# A nanobody against a mycobacterial SnoaL-like protein

The surface this nanobody covers is a patchwork of loops, helices and strands, with aromatic and aliphatic side chains lying among charged ones. It belongs to a SnoaL-like domain-containing protein from Mycobacteriaceae. The structures and binding effects described here, however plausible, are computed rather than measured.

Target sequence: MTAAVSSAGRLSREAAMAGDKDAWLALFADDAIVEDPIGPSHFDPEGRGHRGKAAIARFFDMAIAPSQLEFHFDKTYVCGDEEANVGHIVIVASGYRVVAEGVFTYRVNADGKIVALRAYWELDKAAASAQPV

Starting nanobody: QVQLQESGGGLVQAGGSLRLSCAASGRTDRLYAMGWFRQAPGTEREFVAAIIWSDGTTYYADSVKGRFTISIDKAKNTVYLQMNSLKPEDTAVYYCAAWRYGQHFFFPDYWGQGTQVTVSS

Numbering is sequential along each chain and follows no antibody scheme. In the starting model, the binder's CDR2 and nearby framework gather around the target loop carrying His42, Phe43 and Pro45. CDR1 reaches Phe43 and the helical Met62, while CDR3 extends across to the target's Ser94, Tyr96, Val98 and Leu123. Each step modifies the running best and is compared with it, and substitutions are carried forward only when the prediction improves.

## The Tyr96 patch and the Met62 helix

Step 1 changes the binder's Phe107 to Ser, in CDR3, where the ring lies against the target's Ser94, Tyr96 and Val98. Predicted affinity goes sharply down, and the starting design remains the running best. The variant cannot be placed reliably on the target, so there are no new contacts to read. Serine is probably too small and polar to cover this largely hydrophobic patch.

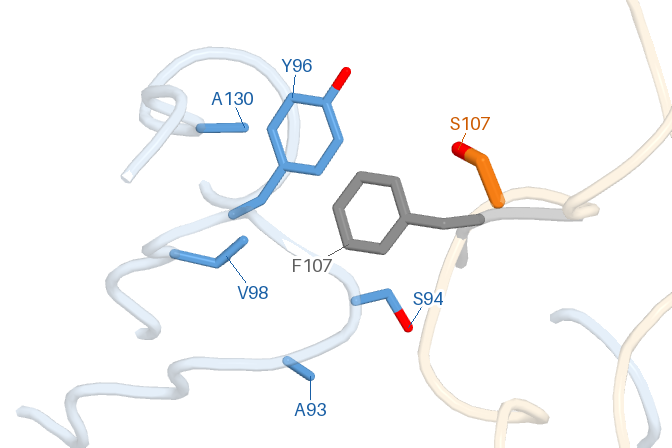
Phe107 to Ser, overlaid on the earlier pose near target Ser94, Tyr96 and Val98, with the old side chain gray, the new one orange and target residues blue. These views use one predicted model apiece and draw its polar contacts as dashes; some don't hold up in repeat predictions, and the text doesn't count them.

Step 2 changes Tyr32 to Gln in CDR1, replacing a ring that rests on the target's Met62. On this target, the substitution is a predicted impairment, and it is dropped. Glutamine still reaches Met62, so the contacts alone do not explain the loss. A flat aromatic face may simply suit methionine better than a flexible amide does.

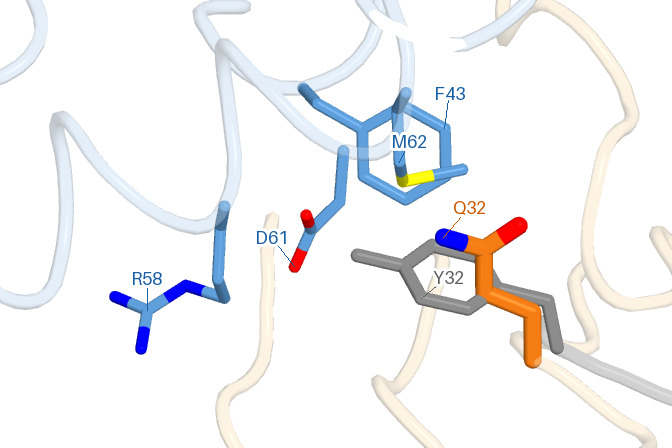
Tyr32 to Gln, with target Phe43, Arg58, Asp61 and Met62.

Step 3 combines Tyr32 to Arg with Phe107 to Val, replacing the binder's rings on target Met62 and on the Tyr96 patch. As a result, modelled affinity decreases steeply, and neither is kept. No dependable pose emerges. Valine is hydrophobic but short, and arginine brings a charge next to methionine, so either could be responsible.

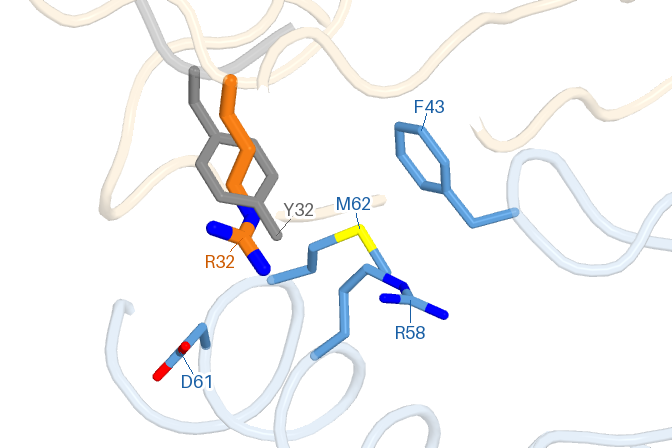
Tyr32 to Arg, with target Phe43, Arg58, Asp61 and Met62.

Step 4 changes Phe106 to Met and Phe107 to Trp, neighbours in CDR3. The first touches the target's Trp121 and Leu123, and the second covers Ser94, Tyr96 and Val98. With both introduced, the computed verdict is improvement, and this becomes the running best.

Met106 keeps Leu123 and exchanges Trp121 for Ala127, while Trp107 holds the old patch and adds Ala93. Elsewhere, the binder's Tyr32 now lies against target Asp61 and hydrogen-bonds to it, and its Ile52 gains target Arg58. A broader ring beside a more pliable side chain may let the whole interface settle, though the credit cannot be divided between them.

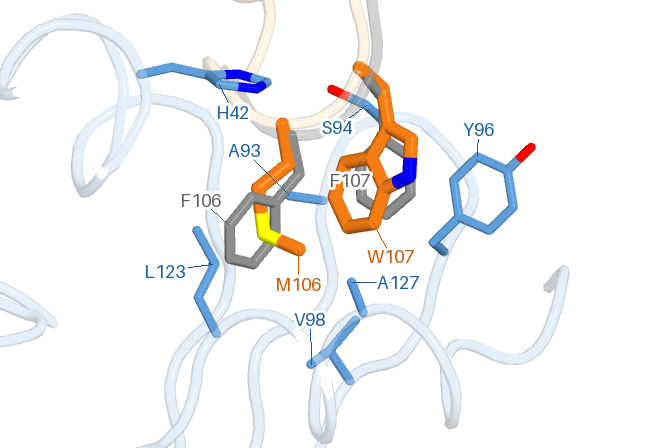
Phe106 to Met and Phe107 to Trp, with target Ala93, Ser94, Tyr96, Val98, Leu123 and Ala127.

## Around Phe43 and Pro66

Step 5 changes Ile52 to Asp in CDR2, where isoleucine sits against the target's Phe43 and Arg58. For binding, this is predicted to be very harmful, so Ile52 stays. One might expect a salt bridge with Arg58, but the model finds no convincing complex. The likely cost is a carboxylate, which needs water or polar partners, pressed against the Phe43 ring.

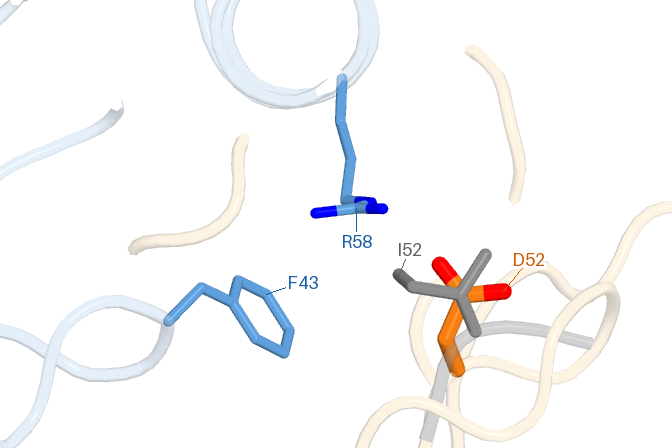
Ile52 to Asp, with target Phe43 and Arg58.

Step 6 changes His104 to Asn in CDR3. The histidine nestles among the target's Ala63, Pro66 and Ala93 and makes a backbone hydrogen bond with Ser94. The variant is expected to be a far poorer binder than the running best and is set aside. Its placement is uncertain. Asparagine can mimic some of histidine's hydrogen bonding, which suggests that the ring's fit against these nonpolar residues is what matters.

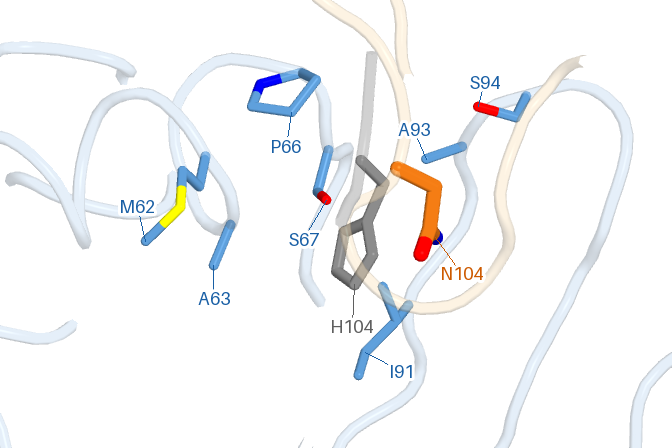
His104 to Asn, with target Ala63, Pro66, Ala93 and Ser94.

Step 7 pairs His104 to Gly with Trp107 to Ser, at the binder's contacts with target Pro66 and Tyr96 respectively. Computed affinity is far down, and both rings are retained. There is no trustworthy pose to inspect, but stripping so much surface from CDR3 plausibly leaves it little to hold on with, in keeping with the earlier single substitutions at these positions.

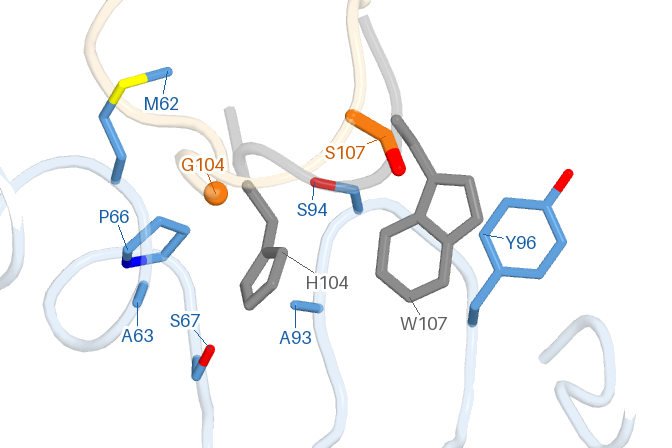
His104 to Gly and Trp107 to Ser, overlaid on the earlier pose near target Ala63, Pro66, Ala93 and Tyr96.

## Arg58, Asp61 and the neighbouring loops

Step 8 changes Tyr32 to Phe and, in CDR2, Thr57 to Ile. The tyrosine touches the target's Met62 and hydrogen-bonds to Asp61, while the threonine leans on Arg58. The pair is a probable impairment in the model and is not carried forward.

Phe32 keeps Met62 but loses Asp61, and Ile57 only grazes Arg58. The binder's Ile52 also parts from Arg58, and its Trp99 from Met62. The missing tyrosine hydroxyl is an attractive explanation, but its effect is not isolated here.

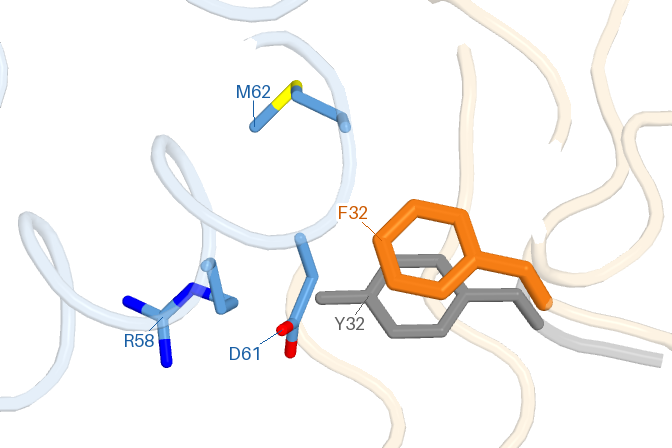
Tyr32 to Phe, with target Arg58, Asp61 and Met62.

Step 9 changes Gly102 to Thr, at a CDR3 position that just brushes the target's Pro66 and Ser94. Predicted affinity decreases greatly as a result, and glycine stays. The variant has no well-defined pose, and such faint original contacts do not account for the loss. Perhaps the loop needs a backbone conformation that glycine permits, or has no room for a branched side chain.

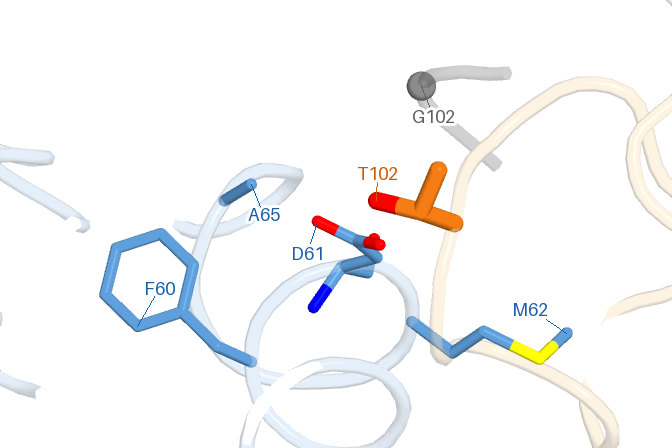
Gly102 to Thr, overlaid on the earlier pose near target Phe60, Asp61, Met62 and Ala65.

Step 10 combines Tyr59 to Ser with Gly102 to Ile. In CDR2, Tyr59 lies over the target's Phe43 and Pro45 and hydrogen-bonds to Arg58, while the glycine skims Pro66 and Ser94. If both are introduced, the predicted verdict is severe impairment, so the running best stands. Without a reliable complex, I can only suspect lost ring packing, a disturbed CDR3, or both.

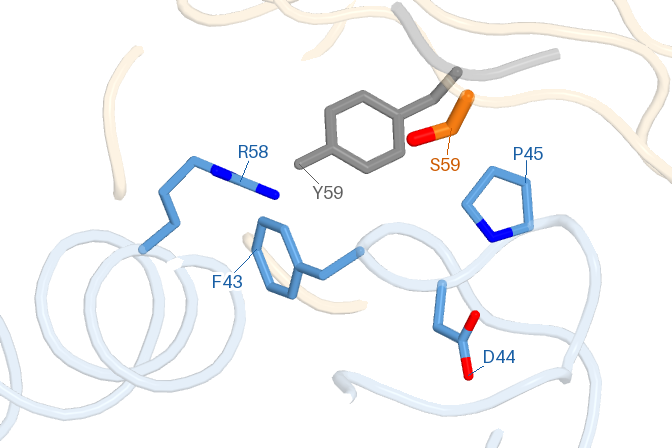
Tyr59 to Ser, with target Phe43, Asp44, Pro45 and Arg58.

Step 11 changes the binder's Tyr32 to Lys, replacing the ring that contacts target Met62 and hydrogen-bonds to Asp61. For modelled binding this is highly detrimental, and tyrosine is kept. Lysine could in principle pair with Asp61, yet no credible pose results. A nearby opposite charge seems a poor substitute for a ring that packs and also holds a hydrogen-bonding group in place.

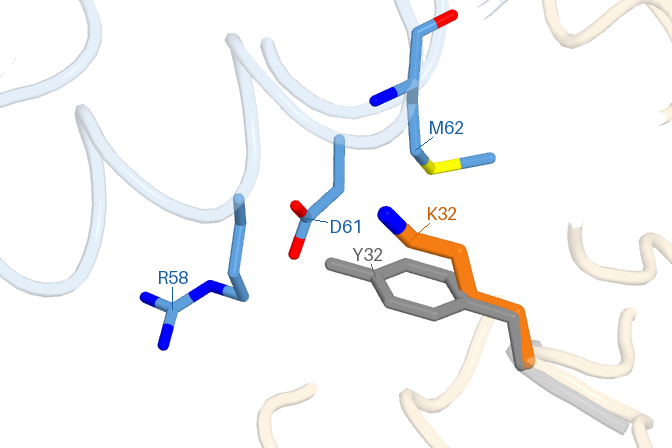
Tyr32 to Lys, overlaid on the earlier pose near target Arg58, Asp61 and Met62.

## The Phe43 and Pro45 surface

Step 12 changes Ile52 to Pro and Tyr59 to Lys. Both CDR2 residues contact the target's Phe43 and Arg58, and the tyrosine also covers Pro45. The prediction is a much poorer binder than the running best, and the pair is discarded. The binding geometry is unresolved. Proline may distort the CDR2 backbone, and lysine puts a charge where a ring met nonpolar surface.

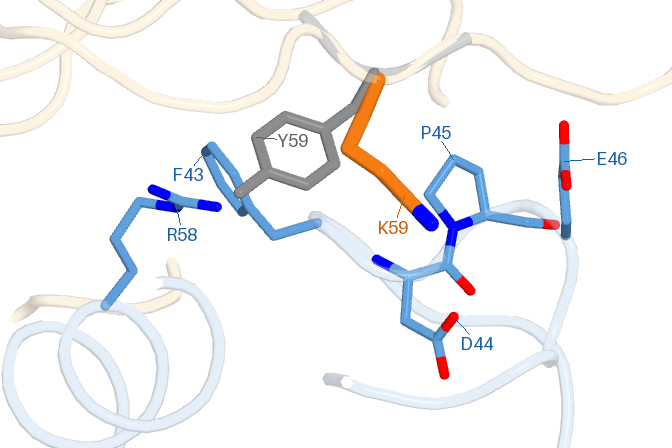
Tyr59 to Lys, overlaid on the earlier pose near target Phe43, Pro45, Glu46 and Arg58.

Step 13 changes the binder's Tyr59 to Phe, keeping the ring that rests on target Phe43 and Pro45 and removing the hydroxyl available to Arg58. Predicted affinity goes up, and Phe59 joins Met106 and Trp107 in the running best.

The ring still covers Phe43 and Pro45, and the hydrogen bond to Arg58 is gone. No new contact explains the gain. Possibly that bond never repaid the cost of drawing the hydroxyl out of water, leaving a plain hydrophobic ring the better match.

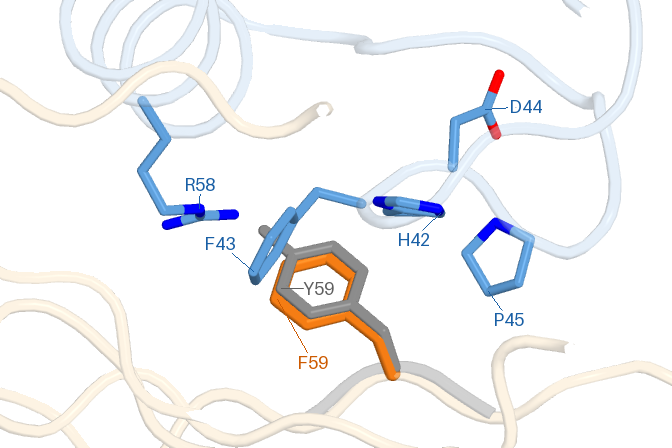
Tyr59 to Phe, with target His42, Phe43, Pro45 and Arg58.

Step 14 changes the binder's new Phe59 to Ile, offering target Phe43 and Pro45 an aliphatic partner in place of the ring. On this surface it is a large predicted impairment, and Phe59 remains. Isoleucine touches both residues, but the binder's Phe47 loses target His42 and its Met106 loses Ala127. The binder's Asp62 also comes against the like-charged target Glu46. I read this as a shift in how the nanobody sits, with the ring's shape mattering as well as its hydrophobicity.

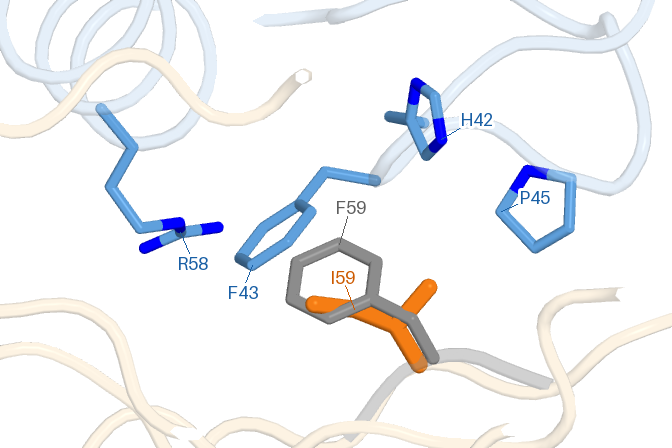
Phe59 to Ile, with target His42, Phe43, Pro45 and Arg58.

## CDR3 against Leu123 and Pro66

Step 15 changes the binder's Met106 to Tyr, where methionine lies along the target's helical Leu123 and Ala127. As a result, computed affinity falls a long way, and methionine is retained. The model cannot settle on a pose. Phenylalanine fits here in the starting design, so aromaticity alone is an unlikely cause. The added hydroxyl may be hard to accommodate, or a rigid ring may fit less easily beside Trp107.

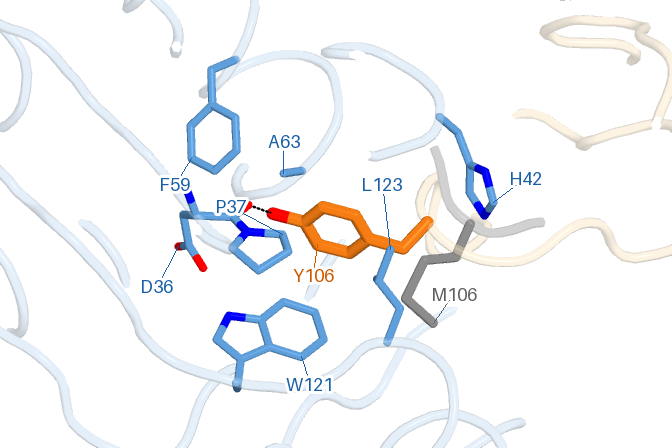
Met106 to Tyr, with target Asp36, Pro37, His42, Trp121 and Leu123.

Step 16 changes the binder's His104 to Arg, at the site lined by target Ala63, Pro66 and Ala93, next to Ser94. With arginine introduced, the expected verdict is a major impairment, and histidine stays. Again no pose is secure. Arginine is probably too long and too strongly charged for the site. Together with the asparagine result, this points to a preference for a compact ring.

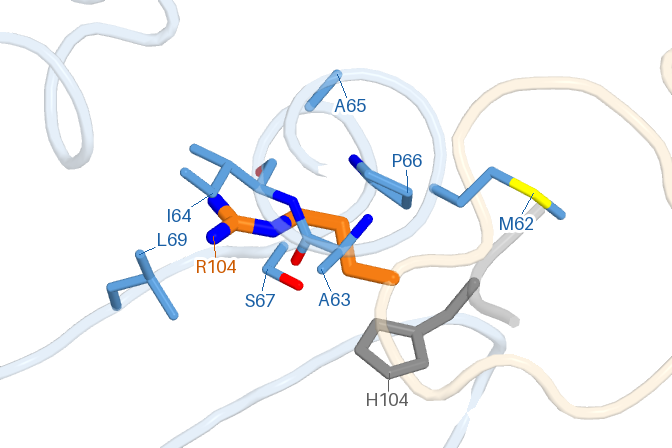
His104 to Arg, overlaid on the earlier pose near target Met62, Ala63, Pro66 and Ser67.

## The binder's alanines beside Phe43

Step 17 combines Ala33 to Gly in CDR1 with Thr57 to Ile in CDR2. The alanine touches the target's Phe43, and the threonine its Arg58. For binding, the pair is predicted to be very damaging, and neither is adopted.

Gly33 makes no lasting contact with the target. Ile57 does reach Arg58, although the binder's Ile52 loses it, as in step 8, which also included Ile57. A gap beside Phe43 and a disturbance around Arg58 could both contribute.

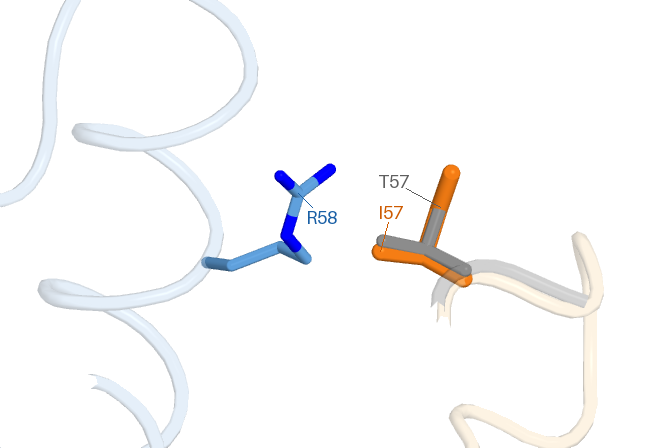
Thr57 to Ile, with target Arg58.

Step 18 changes Ala50 to Ile in CDR2 and Tyr101 to Gly in CDR3. Ala50 abuts the target's Phe43, whereas Tyr101 has no consistent contact with the target. This variant is expected to bind far more weakly than the running best and is left behind. It yields no reliable arrangement. Isoleucine may crowd Phe43, and glycine may loosen CDR3, since a residue can support a loop without touching the target.

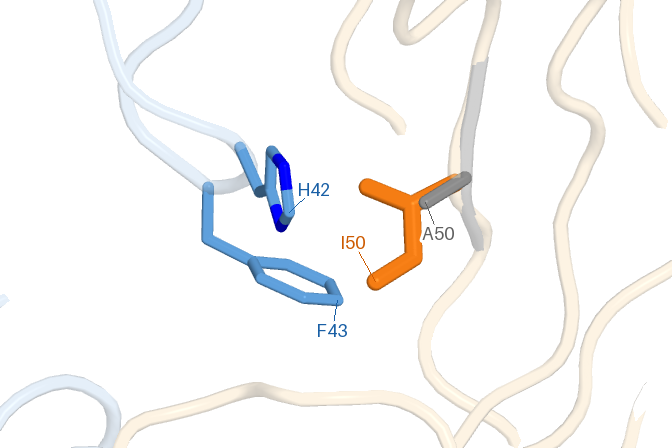
Ala50 to Ile, overlaid on the earlier pose near target His42 and Phe43.

## The interface as a whole

The best design overall comes from step 13 and carries Tyr59 to Phe, Phe106 to Met and Phe107 to Trp. It is predicted to bind far better than the starting nanobody, with moderate confidence in the modelled interface.

Final nanobody: QVQLQESGGGLVQAGGSLRLSCAASGRTDRLYAMGWFRQAPGTEREFVAAIIWSDGTTFYADSVKGRFTISIDKAKNTVYLQMNSLKPEDTAVYYCAAWRYGQHFMWPDYWGQGTQVTVSS

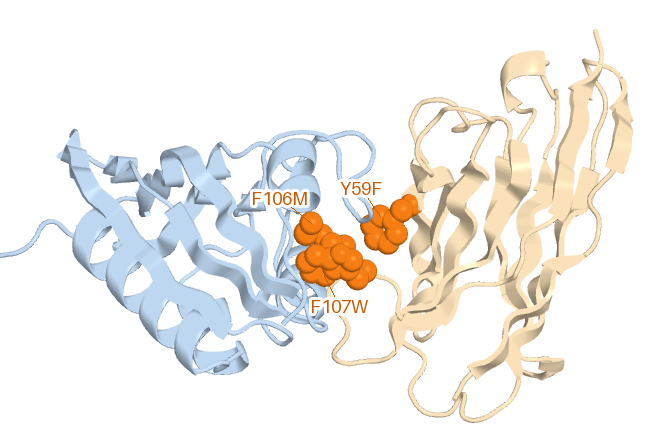
The final complex, with the target pale blue, the binder pale orange and the side chains that differ from the start shown as orange spheres.

The predictions favor a close, nonpolar enclosure for the target's Phe43. On the binder, that means a hydrophobic Ile52 and an aromatic ring at 59, where phenylalanine does better than tyrosine and much better than isoleucine. The small Ala33 and Ala50 also appear worth keeping, though each was changed only alongside another residue.

Along CDR3, they favor glycine at 102, histidine at 104, and a flexible methionine at 106 paired with a broad tryptophan at 107 over the target's Tyr96 patch. In CDR1, tyrosine is the preferred residue among those tried at 32, where it meets both Met62 and Asp61 of the target. The binder's Phe105 makes backbone hydrogen bonds with target His42 and Met62, and its Asp55 and Lys65 form salt bridges with target Arg58 and Glu46, but no step tests their importance.

The predictions disfavor shrinking the contact rings to small side chains, adding bulk at binder position 102, putting tyrosine at 106, and placing charges on packing surfaces, even with an opposite charge nearby. What they favor most consistently is aromatic and hydrophobic side chains whose size and shape match the patch of target beneath them.